The target is a secreted protein, or possibly one domain of it. Its binding site spans a helix, several strands and adjoining loops, and the binder is a nanobody. All structures and binding outcomes described here are computed predictions, not measurements.

Target sequence: MKKLVTGGLIAAGITLGLIGAPSASAEYMTICPSQVSAVVTANTSCGFADNVFRGFYGQPGWSPLVYSPATGKVYRMHCAPATTTNWGEAKRCWGIGYGGDLLVVYID

Starting nanobody: EVQLLESGGGLVQPGGSLRLSCAASGFTLEDYFMSWVRQAPGKGPEWVSGIVARFGTTYYADSVQGRFTISRDNSKNTLYLQMNSLRAEDTAVYYCARNSSGDGDVIDPNRDIDSRGQGTLVTVSS

Predicted starting complex, target first:
């Protein structure tokens, strides 16, 4: 498992007019073996993160439906552009789990 | 009236193939997340595969990944499951299911089912 330090700010799009983005702590992400996705929150898996990648590029818009092999559930994810240390421009995708928990992954 | 009618089940040897069909009526298939769910004798239901019917994005349970292919033909309002490399443990009644959206942004595709068919039996035996 690769360790990555994601520094800096999470921005809501480059042209949104939110200079410097809402203040956020750095998110630590772990790049998945596929090299196209990364997990952030402990309740996400690389199987799920890879499915977020497939869902995002397989569905128009920025809010794909994505199946999680770990939980057996389908989630509506919400993606937005984000800057990362290792990938440069990526997409941060978040969703709300069945118990209300935040799900966060990154995709290239 | 919403109806789902499965067909294509039968007896097949291990390693064989079957193609299941599900004719949908009373609703437009492409507006839904659609699933195949199976139930083996004496067991609870097991979600097998699902598709975002409008766009064709597919998902699979680990137990069938690489062996089964879900697809649909929106012009025929029909869902399909191509099953290859069948094993004895694939023996089950297979149901076509229309998933409800549920509350919020989460669907349990094995439980959040607002319509399903009568099922078609697949038996994998020597």
């Amino acid at each position: 498992m690769k360790k990555l330090v994601t520094g800096g700010l999470i921005a809501a799009g480059i042209t949104l007019g939110l200079i410097g983005a809402p203040s956020a702590s750095a998110e630590y992400m772990t790049i998945c073996p596929s090299q196209v996705s990364a997990v952030v929150t402990a309740n996400t898996s690389c199987g799920f993160a890879d499915n977020v990648f497939r869902g995002f590029y397989g569905q128009p818009g920025w809010s794909p439906l994505v199946y999680s092999p770990a939980t057996g559930k389908v989630y509506r994810m919400h993606c937005a552009p984000a800057t990362t240390t290792n990938w440069g421009e990526a997409k941060r995708c978040w969703g709300i789990g069945y118990g209300g928990d935040l799900l966060v992954v990154y995709i290239d | 009236e919403v109806q789902l009618l499965e067909s294509g089940g039968g007896l097949v040897q291990p390693g064989g193939s079957l193609r299941l069909s599900c004719a949908a009526s009373g609703f437009t298939l492409e507006d839904y997340f659609m699933s195949w769910v199976r139930q083996a004798p004496g067991k609870g239901p097991e979600w097998v595969s699902g598709i975002v019917a409008r766009f064709g994005t597919t998902y699979y349970a680990d137990s069938v990944q690489g062996r089964f292919t879900i697809s649909r033909d929106n012009s025929k309002n029909t869902l399909y499951l191509q099953m290859n490399s069948l094993r004895a443990e694939d023996t089950a009644v297979y149901y076509c299911a229309r998933n409800s959206s549920g509350d919020g942004d989460v669907i349990d595709p094995n439980r959040d089912i607002d319509s399903r068919g009568q099922g078609t039996l697949v038996t994998v035996s020597s």

Numbering is sequential along each chain and follows no antibody scheme. At the outset, the binder's CDR2 lies against the target's helix and nearby L65 to Y67, while CDR3 pairs backbone to backbone with target V74 and R76. Each step modifies the template, meaning the best design so far.

The first substitution is V to W at position 106, where the valine rests against target K73, Y75 and Y98. Should it be made, recognition is predicted to improve, and the variant becomes the template. Tryptophan keeps the same partners, perhaps covering them more fully, and binder D105 now reaches target I96.

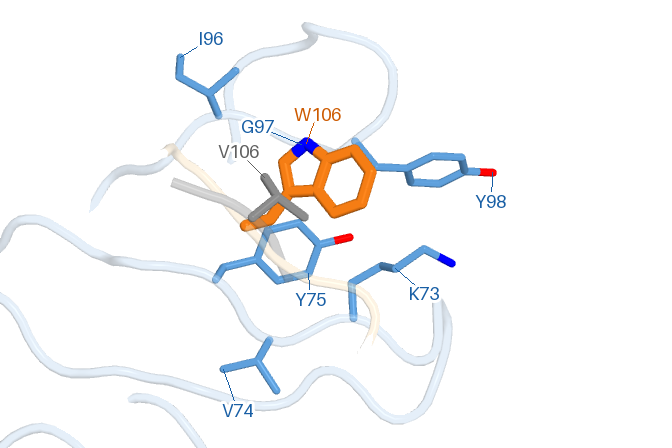
V to W at position 106, with the old side chain gray, the new one orange and target residues, including K73, Y75 and Y98, blue. In every panel, a dashed line is a polar contact in that particular model; the text counts only contacts that most of the models share.

Next, P to I at position 109 replaces a proline lying against target K73 and V74. This weakens the predicted interaction. Isoleucine trades K73 for target Y67 and G72, hydrogen bonding to the latter's backbone, while binder Y59 stops packing against target L65. Proline's rigidity may be worth more than the added bond.

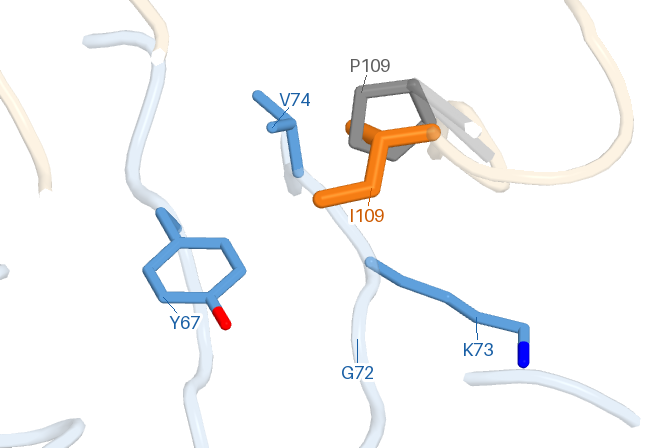
P to I at position 109, beside target Y67, G72, K73 and V74.

T to Q at position 57 is paired with P to W at position 109. The threonine hydrogen bonds to the backbone of target G58, and the proline touches target K73 and V74. With both substitutions, modelled association deteriorates sharply. No reliable binding geometry emerges, so contacts cannot apportion the blame.

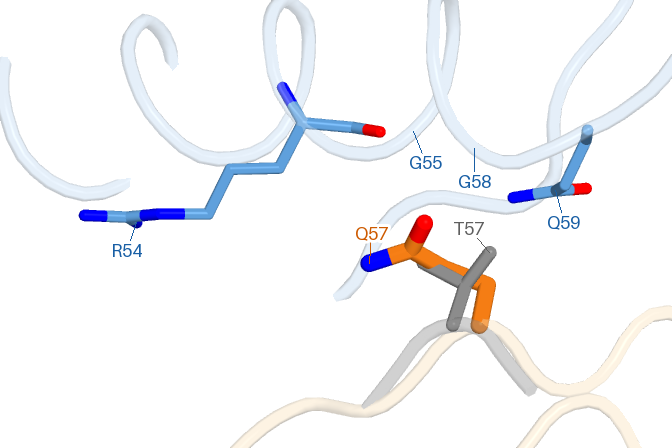
T to Q at position 57, near target R54, G55, G58 and Q59.

Another step combines Y to F at position 59 with D to F at position 105. The tyrosine lies against target N51 and L65 to Y67, bonding to the L65 backbone; the aspartate touches target I96 and pairs with R76 through its main chain. With these in place, the binder is expected to bind far worse. F105 preserves its predecessor's contacts, but F59 loses L65, and binder T58 loses its bond to target R54. The missing hydroxyl is a plausible cause, though it is not tested alone.

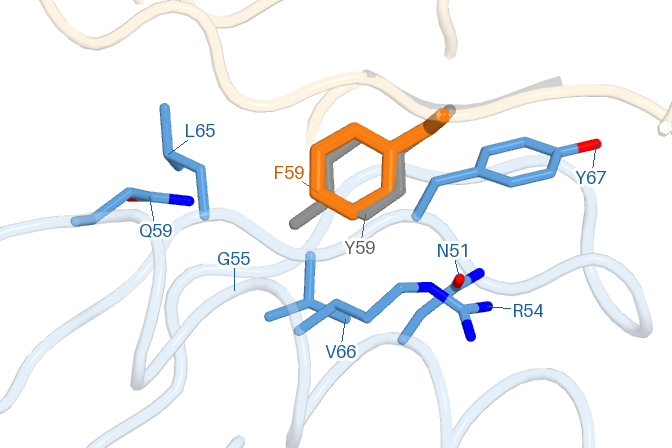
Y to F at position 59, among target N51, R54, L65, V66 and Y67.

T to V at position 57 and D to E at position 105 alter the residues bonded to the backbones of target G58 and R76, respectively. Against the template, this variant wins by a wide margin on predicted affinity and is carried forward. Valine exchanges the hydrogen bond for packing against target G58 and Q59, while glutamate keeps the aspartate's contacts. A nonpolar group may suit this end of the helix, but either substitution could contribute.

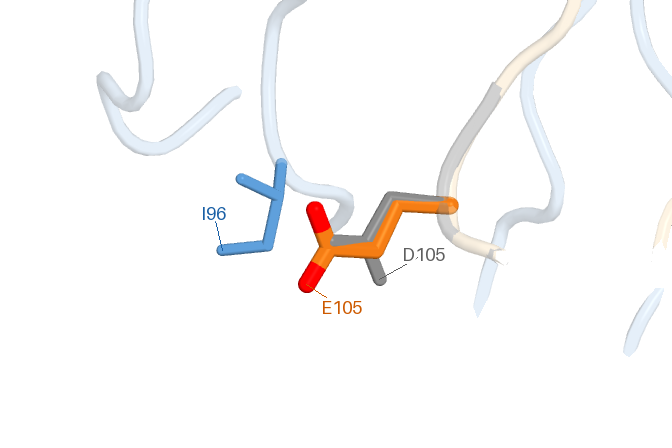
D to E at position 105, beside target I96.

V to T at position 57 comes with W to Y at position 106. The valine covers target G58 and Q59, and the tryptophan target K73, Y75 and Y98. Following these substitutions, the binder is predicted to hold much less tightly. Tyrosine retains the same partners, whereas threonine returns to bonding with G58, consistent with a preference for nonpolar packing at position 57.

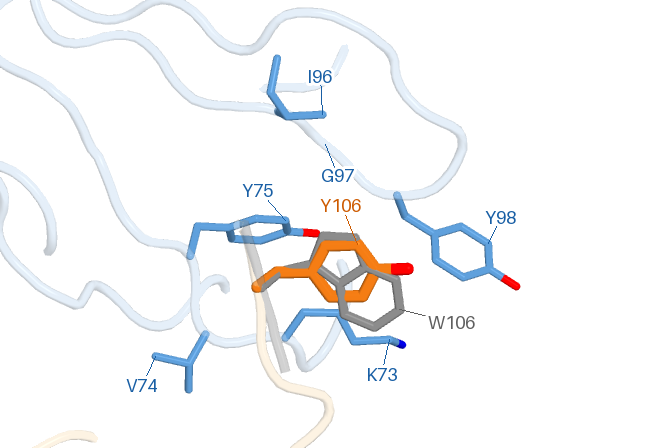
W to Y at position 106, with target K73, Y75 and Y98.

Y to A at position 59 and E to A at position 105 shorten the side chains facing target N51 and L65 to Y67 in one case and I96 in the other. Should both be made, predicted recognition deteriorates severely. The binder can no longer be placed with confidence; loss of the tyrosine's broad footprint is one possible explanation.

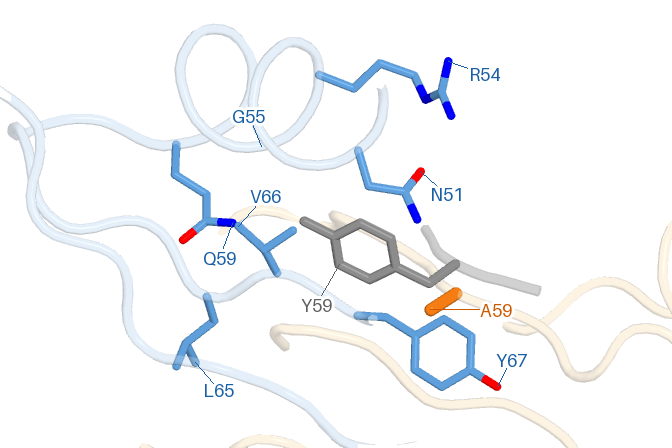
Y to A at position 59, facing target N51, L65, V66 and Y67.

N to Q at position 99 lengthens a CDR3 residue that has no persistent contact with the target. The thing to know is that it greatly weakens the computed interaction. Glutamine makes no lasting contact either, so the interface offers no explanation. The asparagine may help to shape the loop.

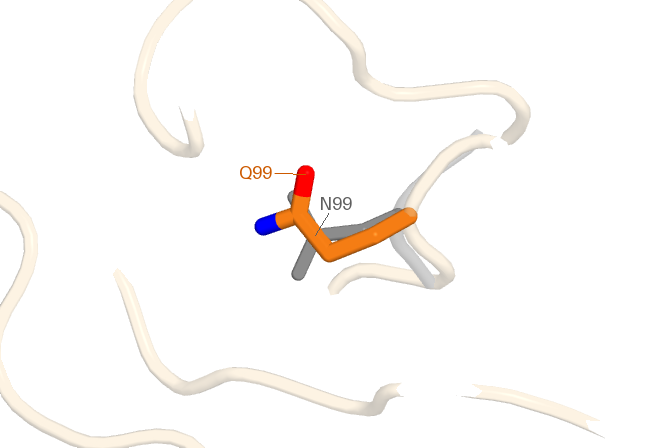
N to Q at position 99, with no target residue near enough to draw.

F to V at position 55 and Y to L at position 59 replace two rings, one against target Q59 and P60, the other against target N51 and L65 to Y67. The variant loses heavily to the template on predicted affinity. Valine finds no stable partner, and leucine only grazes target L65, Y67 and V74. Binder F33, V57 and T58 also lose contacts, suggesting that the rings help seat their neighbours.

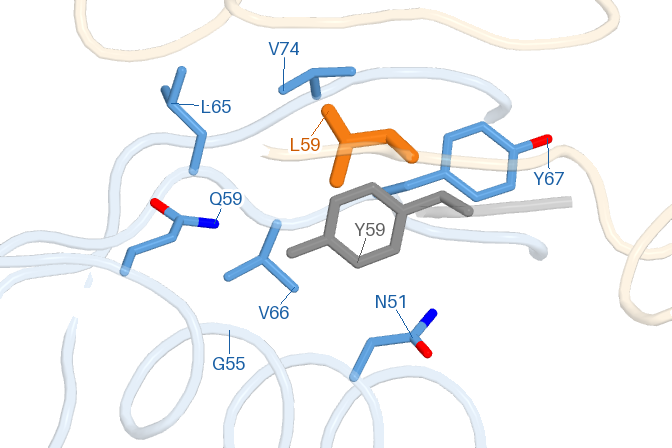
Y to L at position 59, near target L65, Y67 and V74.

W to V at position 106 accompanies I to F at position 107. The tryptophan lies on target K73, Y75 and Y98, while the isoleucine touches target V74 and pairs with its backbone. Following this step, tighter binding is expected, and the variant becomes the template. F107 keeps both links to V74, and V106 adds target G97. Binder D108 and D112 gain hydrogen bonds to target Y98, and binder P109 reaches target Y67, although binder E105 leaves target I96. Moving the bulk along by one residue may let the loop settle more closely.

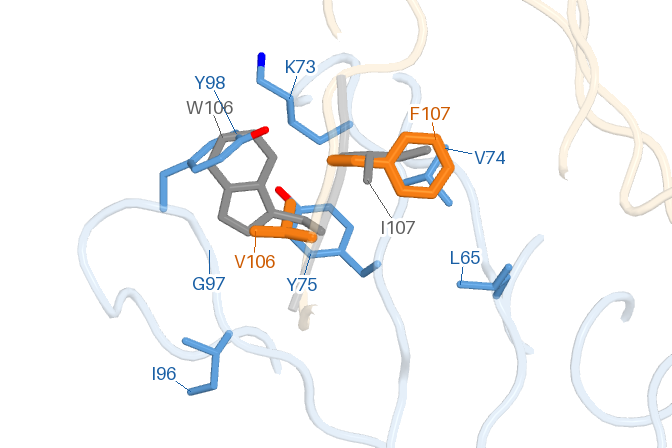
W to V at position 106 and I to F at position 107, with target V74, Y75, G97 and Y98.

Y to M at position 59 replaces a ring that now hydrogen bonds to target Q59 as well as to the L65 backbone. With methionine, modelled association deteriorates greatly. The binder adopts a different orientation, in which M59 touches target Y67 and V74. A flexible chain apparently cannot stand in for a flat ring with a polar tip.

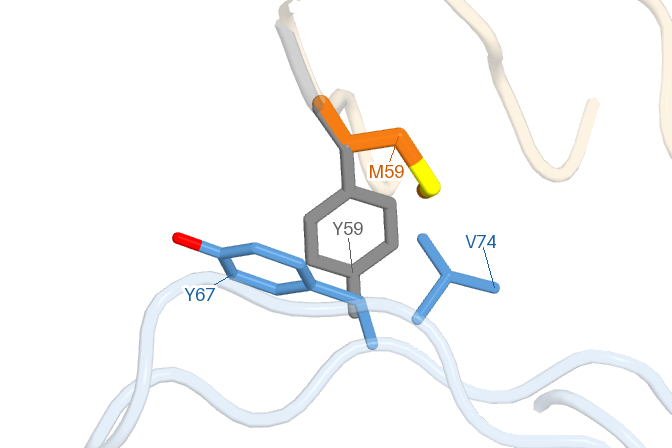
Y to M at position 59, near target Y67 and V74, with the old binder overlaid on the new orientation.

E to T at position 105 is joined by F to I at position 107. The glutamate bonds to target H78 and the R76 backbone, and the phenylalanine rests on target V74. With both in place, predicted binding is far worse. The backbone pairing survives, but the H78 bond, the packing against V74 at position 107 and binder P109's contact with target Y67 all disappear. Any of these losses might matter.

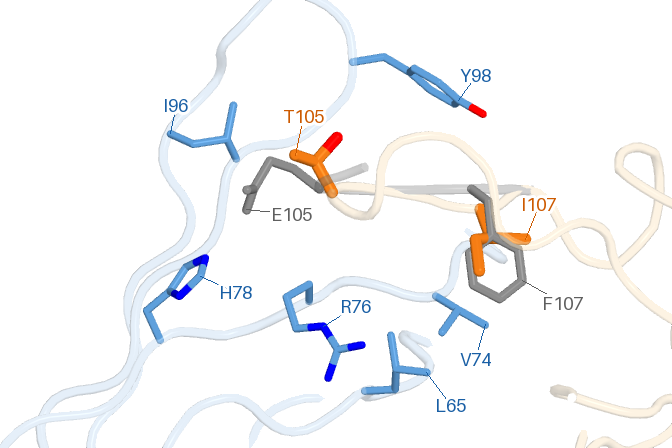
E to T at position 105 and F to I at position 107, beside target V74, R76 and H78.

E to T at position 105 is then made alone, changing the same partner of target R76 and H78. Against the template, it roughly ties on predicted affinity, and glutamate stays. Threonine keeps the backbone bond and loses the one to H78, which therefore seems dispensable. This points to the removal of F107 as the main cost in the preceding step.

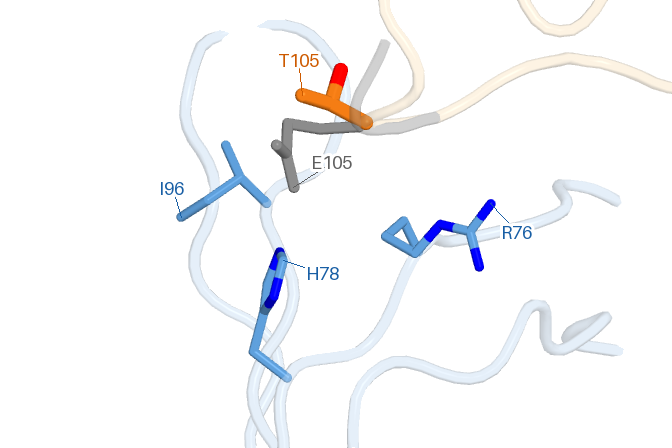
E to T at position 105, with target R76, H78 and I96.

F to E at position 107 and P to M at position 109 replace two residues touching target V74, the proline also meeting Y67 and K73. Following these substitutions, the binder is expected to bind much less tightly. It shifts, neither new residue holds a contact, and binder E105 loses its bonds. Binder N110 and R111 reach target Y98 and V74, but R111 also approaches the like charge of target R76. Lost nonpolar packing and repulsion may both contribute.

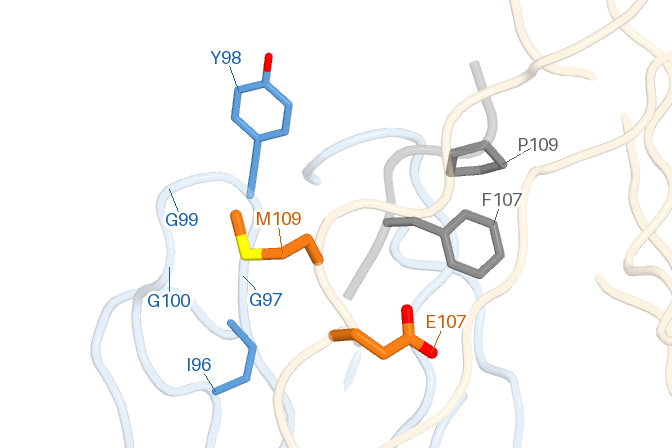
F to E at position 107 and P to M at position 109, with target I96 to G100 and the old binder overlaid on the new orientation.

V to A at position 106 is combined with P to I at position 109. The valine contacts target K73, Y75, G97 and Y98, and the proline target Y67, K73 and V74. With this pair, computed association deteriorates. Alanine retains only Y75, while isoleucine meets target Y67 and G72. New backbone bonds, from I109 to G72 and from binder G102 to target R76, apparently fail to repay the lost packing.

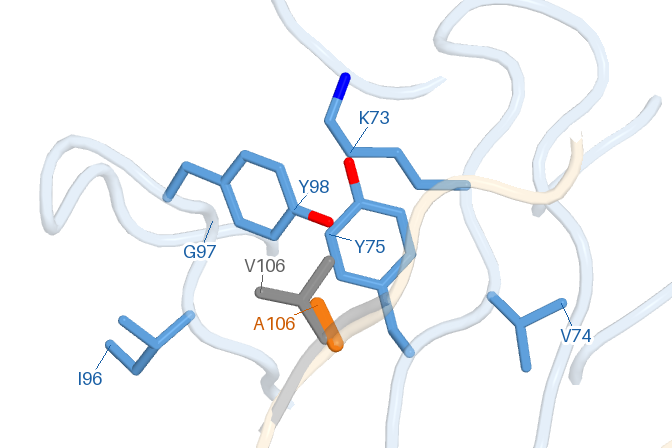
V to A at position 106, among target K73, Y75, G97 and Y98.

V to Y at position 106 and F to V at position 107 alter the residues lying, respectively, on the patch around target Y75 and on target V74. With these in place, the binder is predicted to bind worse. Both positions keep their partners and binder E105 regains target I96, but binder D108 and D112 lose their bonds to target Y98. The ring seems better placed at position 107.

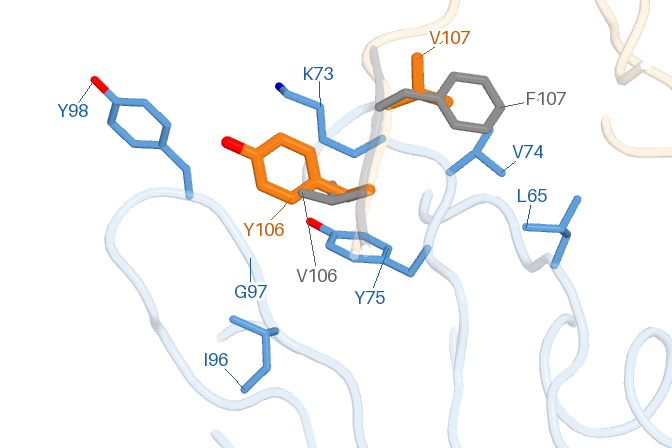
V to Y at position 106 and F to V at position 107, with target V74, Y75, I96 and Y98.

The best design overall carries T to V at position 57, D to E at position 105 and I to F at position 107. It is predicted to bind far better than the start, and its interface is modelled with confidence.

Final nanobody: EVQLLESGGGLVQPGGSLRLSCAASGFTLEDYFMSWVRQAPGKGPEWVSGIVARFGVTYYADSVQGRFTISRDNSKNTLYLQMNSLRAEDTAVYYCARNSSGDGEVFDPNRDIDSRGQGTLVTVSS

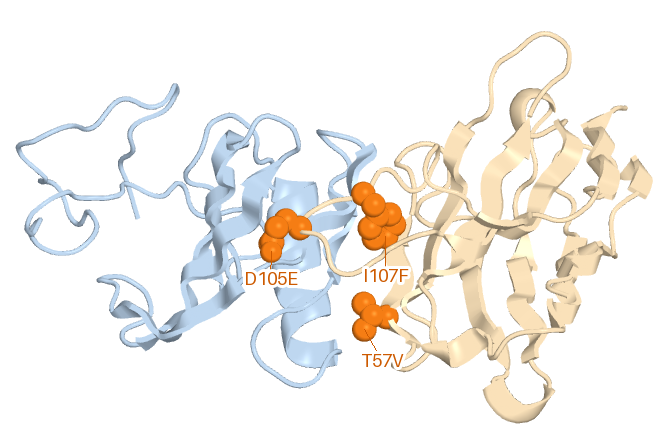
The whole final complex, with the target pale blue, the binder pale orange and side chains that differ from the start as orange spheres.

The predictions favor a binder that grips this target in two places. In CDR2, position 59 calls for tyrosine, whose ring covers target L65 to Y67 and whose hydroxyl can bond to the backbone. The best design flanks it with nonpolar V57 and aromatic F55, although neither is tested alone. In CDR3, backbone pairing with target V74 and R76 is best accompanied by phenylalanine at 107, valine beside it at 106 and proline at 109, with binder D108 forming a salt bridge to target K73. Position 105 accepts either glutamate or threonine. The changes to avoid are replacing binder Y59 or P109, giving up close packing for extra hydrogen bonds, and treating binder N99 as free to vary because it makes no steady contact.